Client: A glutamate on a target helix sits between arginines from my nanobody, and I'd like to understand the interface around it. The target is a bacterial 2-iminobutanoate/2-iminopropanoate deaminase: MSRPPAPYSSARRAGELLFVSGQLGYLPDGRLAEGLAAQARQALANLEEVLAAHGLSRDDVVKCQVFLSSIEDWSDFNAVYKEHFNRPYPARSALGVRLHPGVLVEIEAVALCRTP

The starting nanobody is: QVQLQESGGGLVQPGGSLRLSCTASESISGLLFMGWYRQISGKERELVARIGIASGYADYSDSVKGRFTITRDNTKNTVYLQMNSLKRGDTAVYYCNALDAGPYYRINIWGQGTQVTVSS

This is the structural model for those sequences.
């Protein structure tokens, strides 16, 4: 049985930019990772996978928007985030907001499309 | 639910070529990747090649670069793996894979596998 259609794309290209939908910490087996650090690592890995489907990598990301279910997780999130990106870091906003149940972090990104 | 039908496996001599096909039972336009993994006897399943469905960008394992080519035909819901310059080490069961991934889910869909045997 196929899943219902979602009203959003995993990514959309506009000119030189790729807009990537928010990524969550779902593991390859479909379960949500447990805890902020594990969810952050998995969300960033899932972001990398979407980028790879467009021939891009973390080094092509120019903007991130980060949504945390608790803003108090900022420092723990940053520890994971800094491990993931190389300098110079993407421009970034990070916000405390209500997310779907169980979700501790969501990360959306804009990437610069490089020559194919 | 989406089902994958593989075809094109078989027996070939070293240096030969085969073309694998994988057809999905539904539209592939929403999938993140489709591609091929293989299981060499006694080893774990490994990525061979995958293609981003939206972009057409292809990604290959180092062991097959320059010899294998993956392409897609979204109108036929099919991906193809052209395997050239085949070696005995390419002998394996080849599995089609589709990754349907969104913010709230990740679903890997697998075919039943097709045997490729490279033997002199």
């Amino acid at each position: 049985m196929s899943r219902p259609p979602a009203p959003y794309s995993s990514a959309r290209r506009a000119g030189e930019l790729l807009f990537v939908s928010g990524q969550l910490g779902y593991l390859p087996d479909g379960r949500l990772a447990e805890g902020l650090a594990a969810q952050a690592r998995q969300a960033l890995a899932n972001l990398e996978e979407v980028l790879a489907a467009h021939g891009l990598s973390r080094d092509d990301v120019v903007k991130c928007q980060v949504f945390l279910s608790s803003i108090e997780d900022w420092s723990d999130f940053n520890a994971v985030y800094k491990e993931h990106f190389n300098r110079p870091y993407p421009a970034r906003s990070a916000l405390g907001v209500r997310l779907h149940p169980g979700v501790l972090v969501e990360i959306e990104a804009v990437a610069l499309c490089r020559t194919p | 639910q989406v089902q994958l039908q593989e075809s094109g496996g078989g027996l070939v001599q070293p240096g030969g070529s085969l073309r694998l096909s994988c057809t999905a039972s539904e539209s592939i336009s929403g999938l993140l990747f489709m591609g091929w993994y293989r299981q060499i006897s006694g080893k774990e399943r490994e990525l061979v090649a995958r293609i981003g469905i939206a972009s057409g960008y292809a990604d290959y394992s180092d062991s097959v670069k320059g010899r294998f080519t993956i392409t897609r035909d979204n109108t036929k819901n099919t991906v193809y793996l052209q395997m050239n310059s085949l070696k005995r080490g390419d002998t394996a069961v080849y599995y089609c894979n589709a990754l349907d991934a969104g913010p709230y889910y990740r679903i890997n869909i697998w075919g039943q596998g097709t045997q490729v045997t490279v033997s002199s």

Consultant: Every structure and effect here is a computed prediction, with no lab measurement behind it. Numbering runs sequentially along each chain, without an antibody scheme. Each variant builds on the best design so far, the template.

Client: Binder L32 rests on target E49, V50 and A53, while binder R106 hydrogen-bonds to N46 and forms a salt bridge with E49. How would binding shift with L32→G/R106→Y?

Consultant: It would likely weaken sharply, and no reliable pose emerges. Removing both a nonpolar contact and a charge pair probably undermines the hold on the helix, though their shares can't be separated.

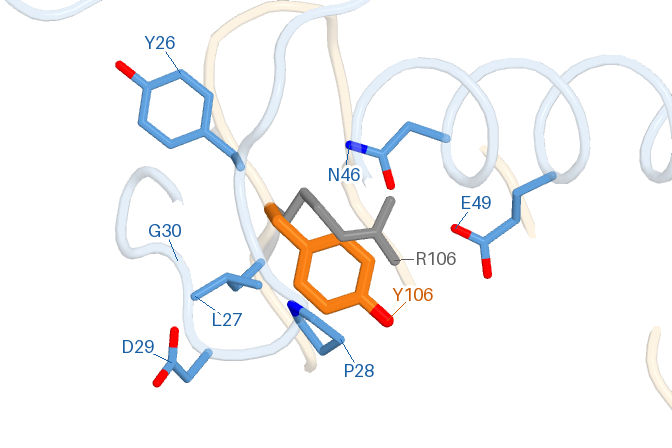
R106→Y laid onto the template's pose near target N46 and E49, with the old side chain gray, the new one orange and target residues blue. The close-ups each come from a single predicted structure, whose polar contacts are dashed; only those that persist from model to model count as bonds in the text.

Client: Binder L99 touches target E49, and binder Y105 lies against target R3 and hydrogen-bonds to it. Does L99→P/Y105→F strengthen the hold?

Consultant: No, predicted binding gets far weaker, and the nanobody can't be placed with confidence. Proline may distort the base of CDR3, but the tyrosine's hydroxyl disappears at the same time.

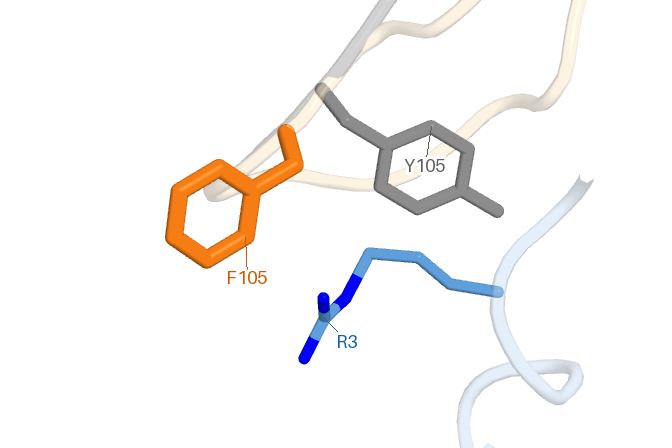
Y105→F beside target R3.

Client: Binder Y57 covers target H54 and G55. Does Y57→F weaken the interaction?

Consultant: No, the modelled interaction is essentially unaffected, so the template stays. Phenylalanine keeps those contacts, suggesting the hydroxyl adds little. Elsewhere, binder Y104 picks up target Y26.

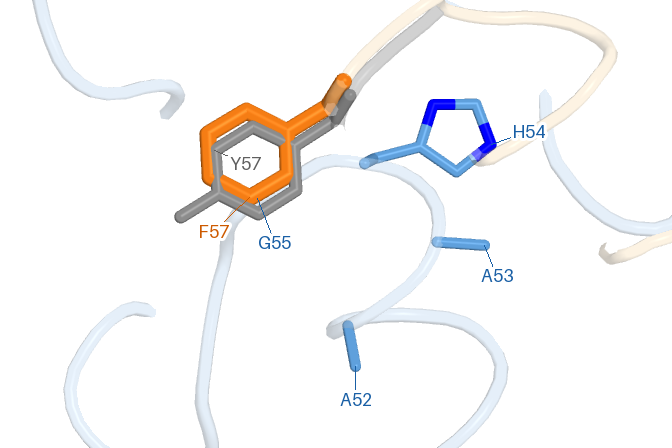
Y57→F beside target H54 and G55.

Client: Assume Y57→W/Y104→Q, enlarging that same ring and replacing the one against target L24 and H100. Is binding predicted to drop?

Consultant: No, it's predicted to stay level, and neither swap is kept. W57 still covers target H54 and G55, while Q104 retains L24 but loses H100. Both positions seem to have some latitude.

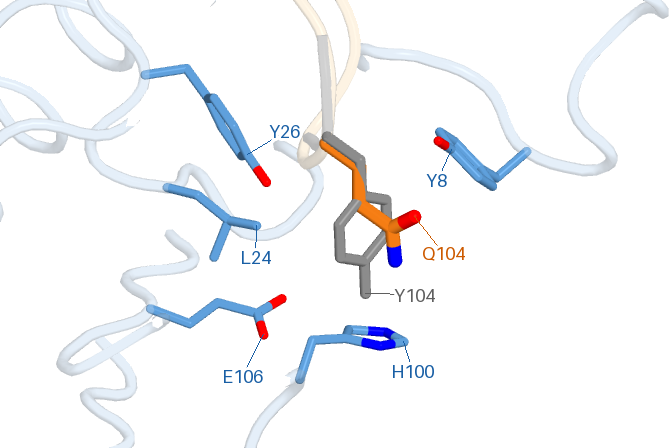
Y104→Q near target L24, Y26 and H100.

Client: Binder E26 hydrogen-bonds to target S2. How would binding shift with E26→K/Y57→I, which also takes the ring off target H54 and G55?

Consultant: It would likely weaken. K26 only grazes S2, and I57 reaches G55 but misses H54. Lysine can't accept a hydrogen bond as glutamate does, and isoleucine offers less surface than a ring, so either could be responsible.

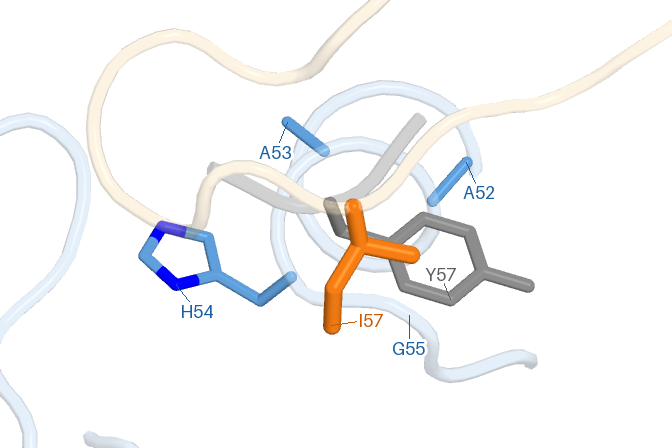
Y57→I beside target H54 and G55.

Client: Binder P103 touches target Y8, and binder I107 has no lasting contact. Does P103→K/I107→D strengthen the hold?

Consultant: Yes, predicted binding strengthens, and this becomes the template. K103 keeps Y8, adds target L24 and forms a salt bridge with target E106. D107 pairs with target R3, which loses its hydrogen bond to binder Y105. Matching the target's charges is the likely benefit, though neither swap can take the credit alone.

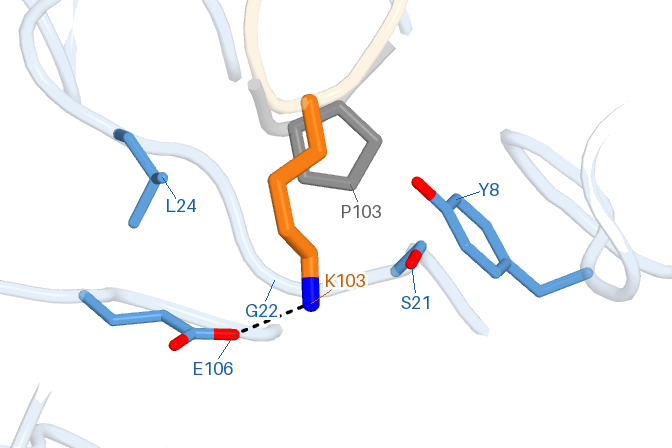
P103→K among target Y8, L24 and E106.

Client: Binder G30, in CDR1, makes no consistent contact. Does G30→S weaken the interaction?

Consultant: No, the computed interaction hardly changes, and glycine stays. Serine finds no partner on the target either, which probably explains the indifference.

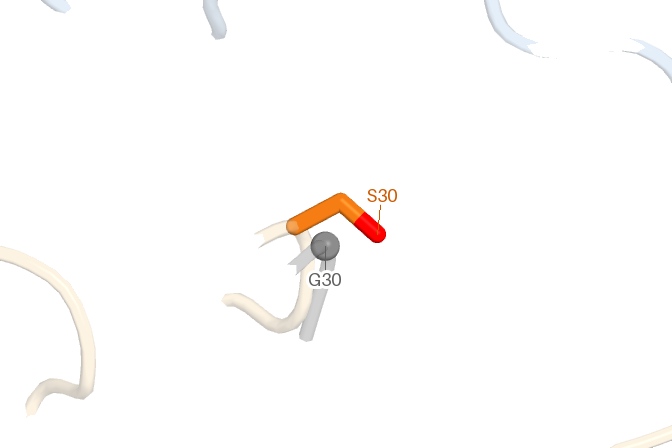
G30→S, with no target residue close enough to draw.

Client: Assume Y105→F alone, where the tyrosine now simply leans on target R3. Is binding predicted to drop?

Consultant: No, it's predicted to stay level, and the template keeps tyrosine. Phenylalanine leans on R3 too, so the ring seems sufficient. That points toward L99→P as the trouble in the earlier pair, although the template has since changed.

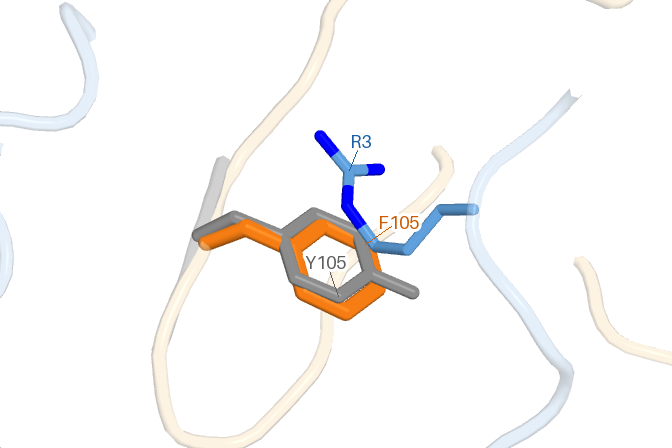
Y105→F next to target R3.

Client: Binder Y57 still covers target H54 and G55, and binder K103 meets Y8, L24 and E106. How would binding shift with Y57→R/K103→A?

Consultant: It would probably not shift, so the template stands. R57 keeps only G55 and approaches the like-charged target R114, while A103 keeps only Y8. Binder Q1 gains target S2, and binder L32 loses E49. The contacts don't explain the level result, but it suggests the bridge to E106 is dispensable.

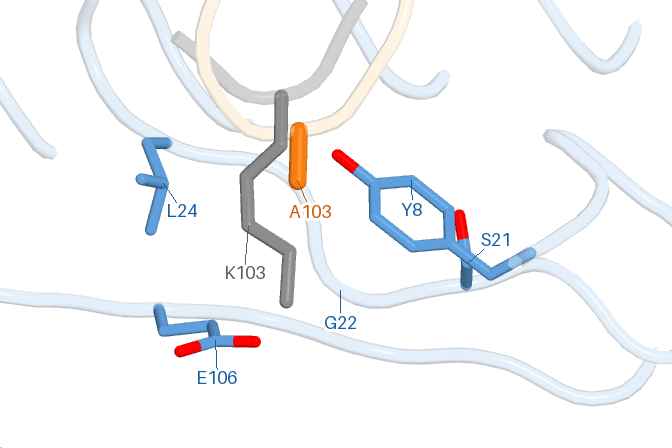
K103→A near target Y8, L24 and E106.

Client: Binder F33 sits on target A52 and A53. Does F33→G strengthen the hold?

Consultant: No, modelled binding gets far weaker. Glycine makes no stable contact there. The small alanine side chains leave a shallow nonpolar patch on the helix, which probably needs a broad side chain to cover it.

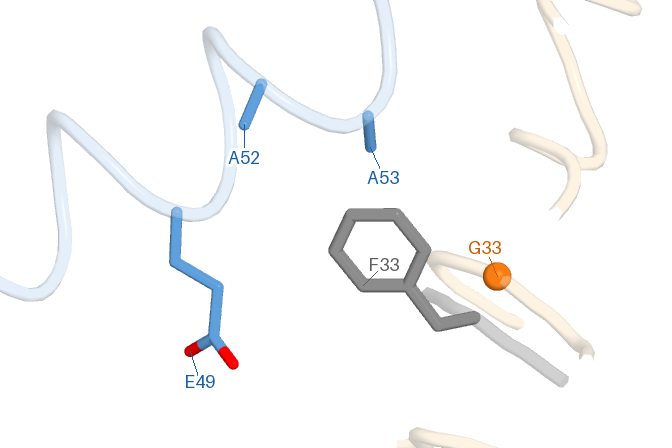
F33→G facing target E49, A52 and A53.

Client: Besides that ring on the alanines, there's binder N108, which just brushes target P28. Does F33→V/N108→D weaken the interaction?

Consultant: Yes, the predicted interaction weakens greatly, leaving no dependable pose. Valine may be too short to replace the ring, in keeping with the glycine result, but the added negative charge could also contribute.

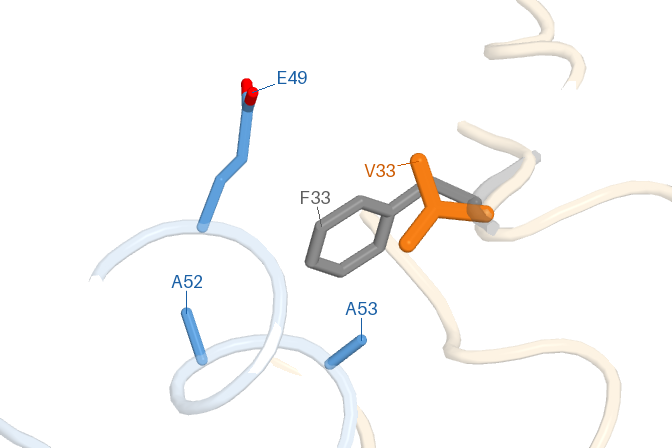
F33→V laid onto the template's pose beside target E49, A52 and A53.

Client: Assume Y57→D/K103→R, changing the ring on target H54 and G55 and the lysine on Y8, L24 and E106. Is binding predicted to drop?

Consultant: Yes, it's predicted to drop steeply. R103 preserves the lysine's contacts, whereas D57 scarcely reaches G55. Binder D100 loses its salt bridge to target R3, and new contacts from binder Q1, A54 and S55 don't compensate. I suspect the aspartate, which is short and costly to take out of water, but this variant doesn't isolate it.

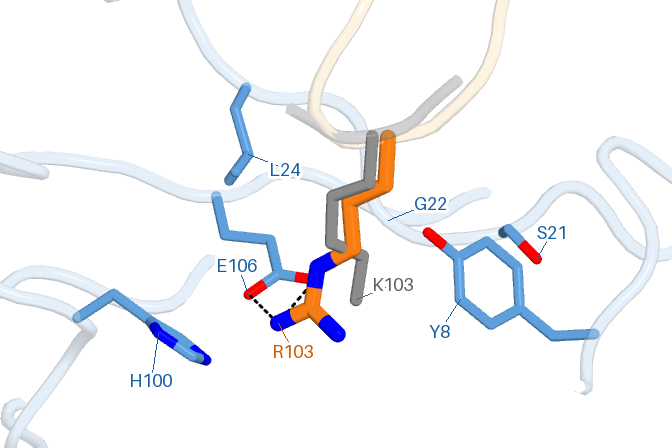
K103→R among target Y8, L24 and E106.

Client: Binder L32 lies across target E49, V50 and A53. How would binding shift with L32→V?

Consultant: It would likely weaken. Valine merely skims A53, and binder D100 and Y104 lose target R3 and Y26 respectively. Being nonpolar apparently isn't enough: leucine's extra reach may help seat the whole nanobody.

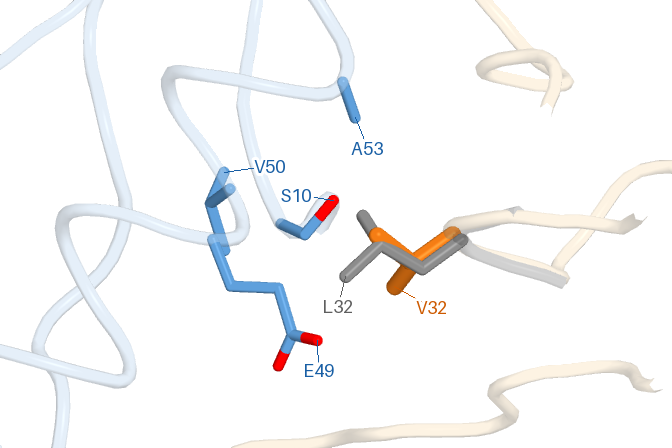
L32→V facing target E49, V50 and A53.

Client: Binder L99 touches target E49, while binder R106 bridges to E49, hydrogen-bonds to N46 and lies against Y26. Does L99→Q/R106→V strengthen the hold?

Consultant: No, expected binding gets far weaker. Q99 hardly meets E49, and V106 touches only target P28. Valine has neither arginine's charge nor its hydrogen-bonding reach, a plausible cause, although the glutamine may share the blame.

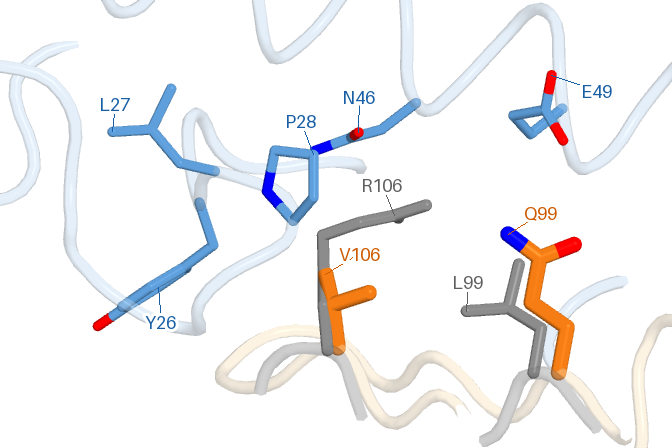
R106→V and L99→Q near target Y26, P28, N46 and E49.

Client: Binder L31, in CDR1, has no persistent contact with the target. Does L31→F weaken the interaction?

Consultant: No, the predicted interaction tightens, and this becomes the template. F31 has no persistent contact either, though binder E26 now nestles against target S2. The ring might steady the loop carrying L32 and F33, but the contacts don't establish why it helps.

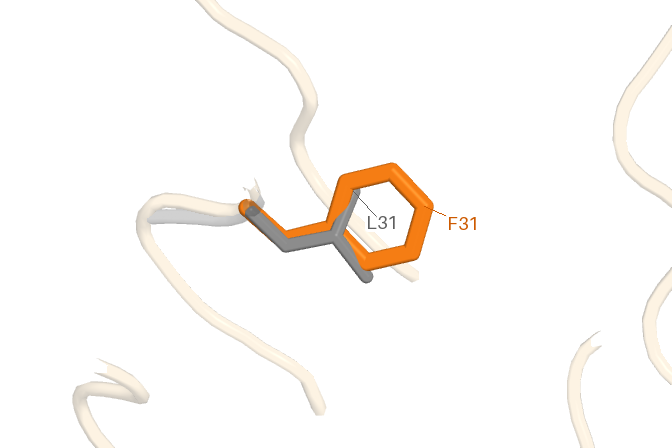
L31→F, with no target residue near enough to show.

Client: Assume E26→A/F33→M, replacing the glutamate bonded to target S2 and the ring on A52 and A53. Is binding predicted to drop?

Consultant: Yes, it's predicted to drop. A26 lets go of S2, and M33 keeps only A53. Flexible methionine probably covers the patch less fully than a ring, and the lost hydrogen bond may matter too.

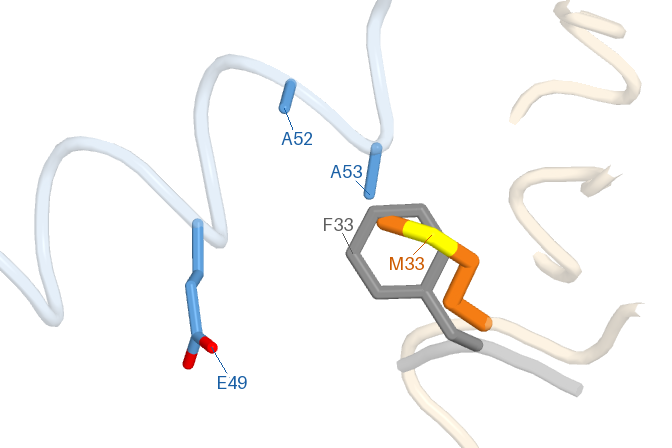
F33→M facing target E49, A52 and A53.

Client: Which design comes out best overall?

Consultant: The one carrying L31→F/P103→K/I107→D. It is predicted to bind far better than the start, with a confidently modelled interface: QVQLQESGGGLVQPGGSLRLSCTASESISGFLFMGWYRQISGKERELVARIGIASGYADYSDSVKGRFTITRDNTKNTVYLQMNSLKRGDTAVYYCNALDAGKYYRDNIWGQGTQVTVSS

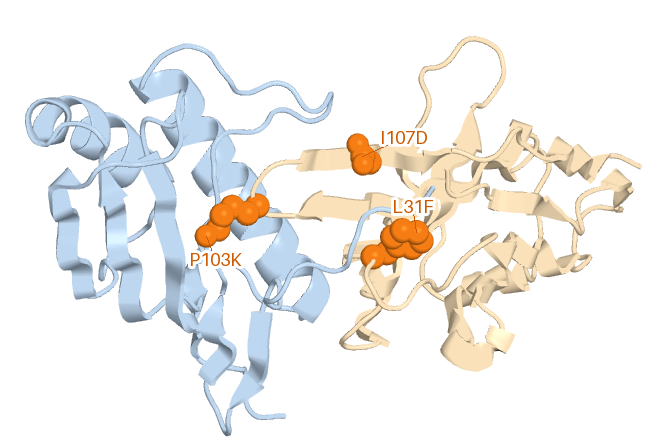
The whole final complex, with the target pale blue, the binder pale orange and side chains that differ from the start as orange spheres.

Client: So what does this target want from a binder?

Consultant: The predictions most clearly favor large nonpolar side chains against the target helix from E49 to A53: leucine at binder position 32 and phenylalanine at 33. They also favor binder R106 reaching target N46 and E49, L99 nearby, and E26 bonding to target S2, though that evidence comes from paired swaps.

Around that core, they favor binder K103 and D107 together, facing target E106 and R3, although the lysine appears replaceable. Phenylalanine at 31 seems to help indirectly, and rings at 57 and 105 serve without their hydroxyls.

They argue against shortening 32 or 33 and, less directly, against removing the arginine at 106 or the glutamate at 26, or placing proline at 99 or aspartate at 57.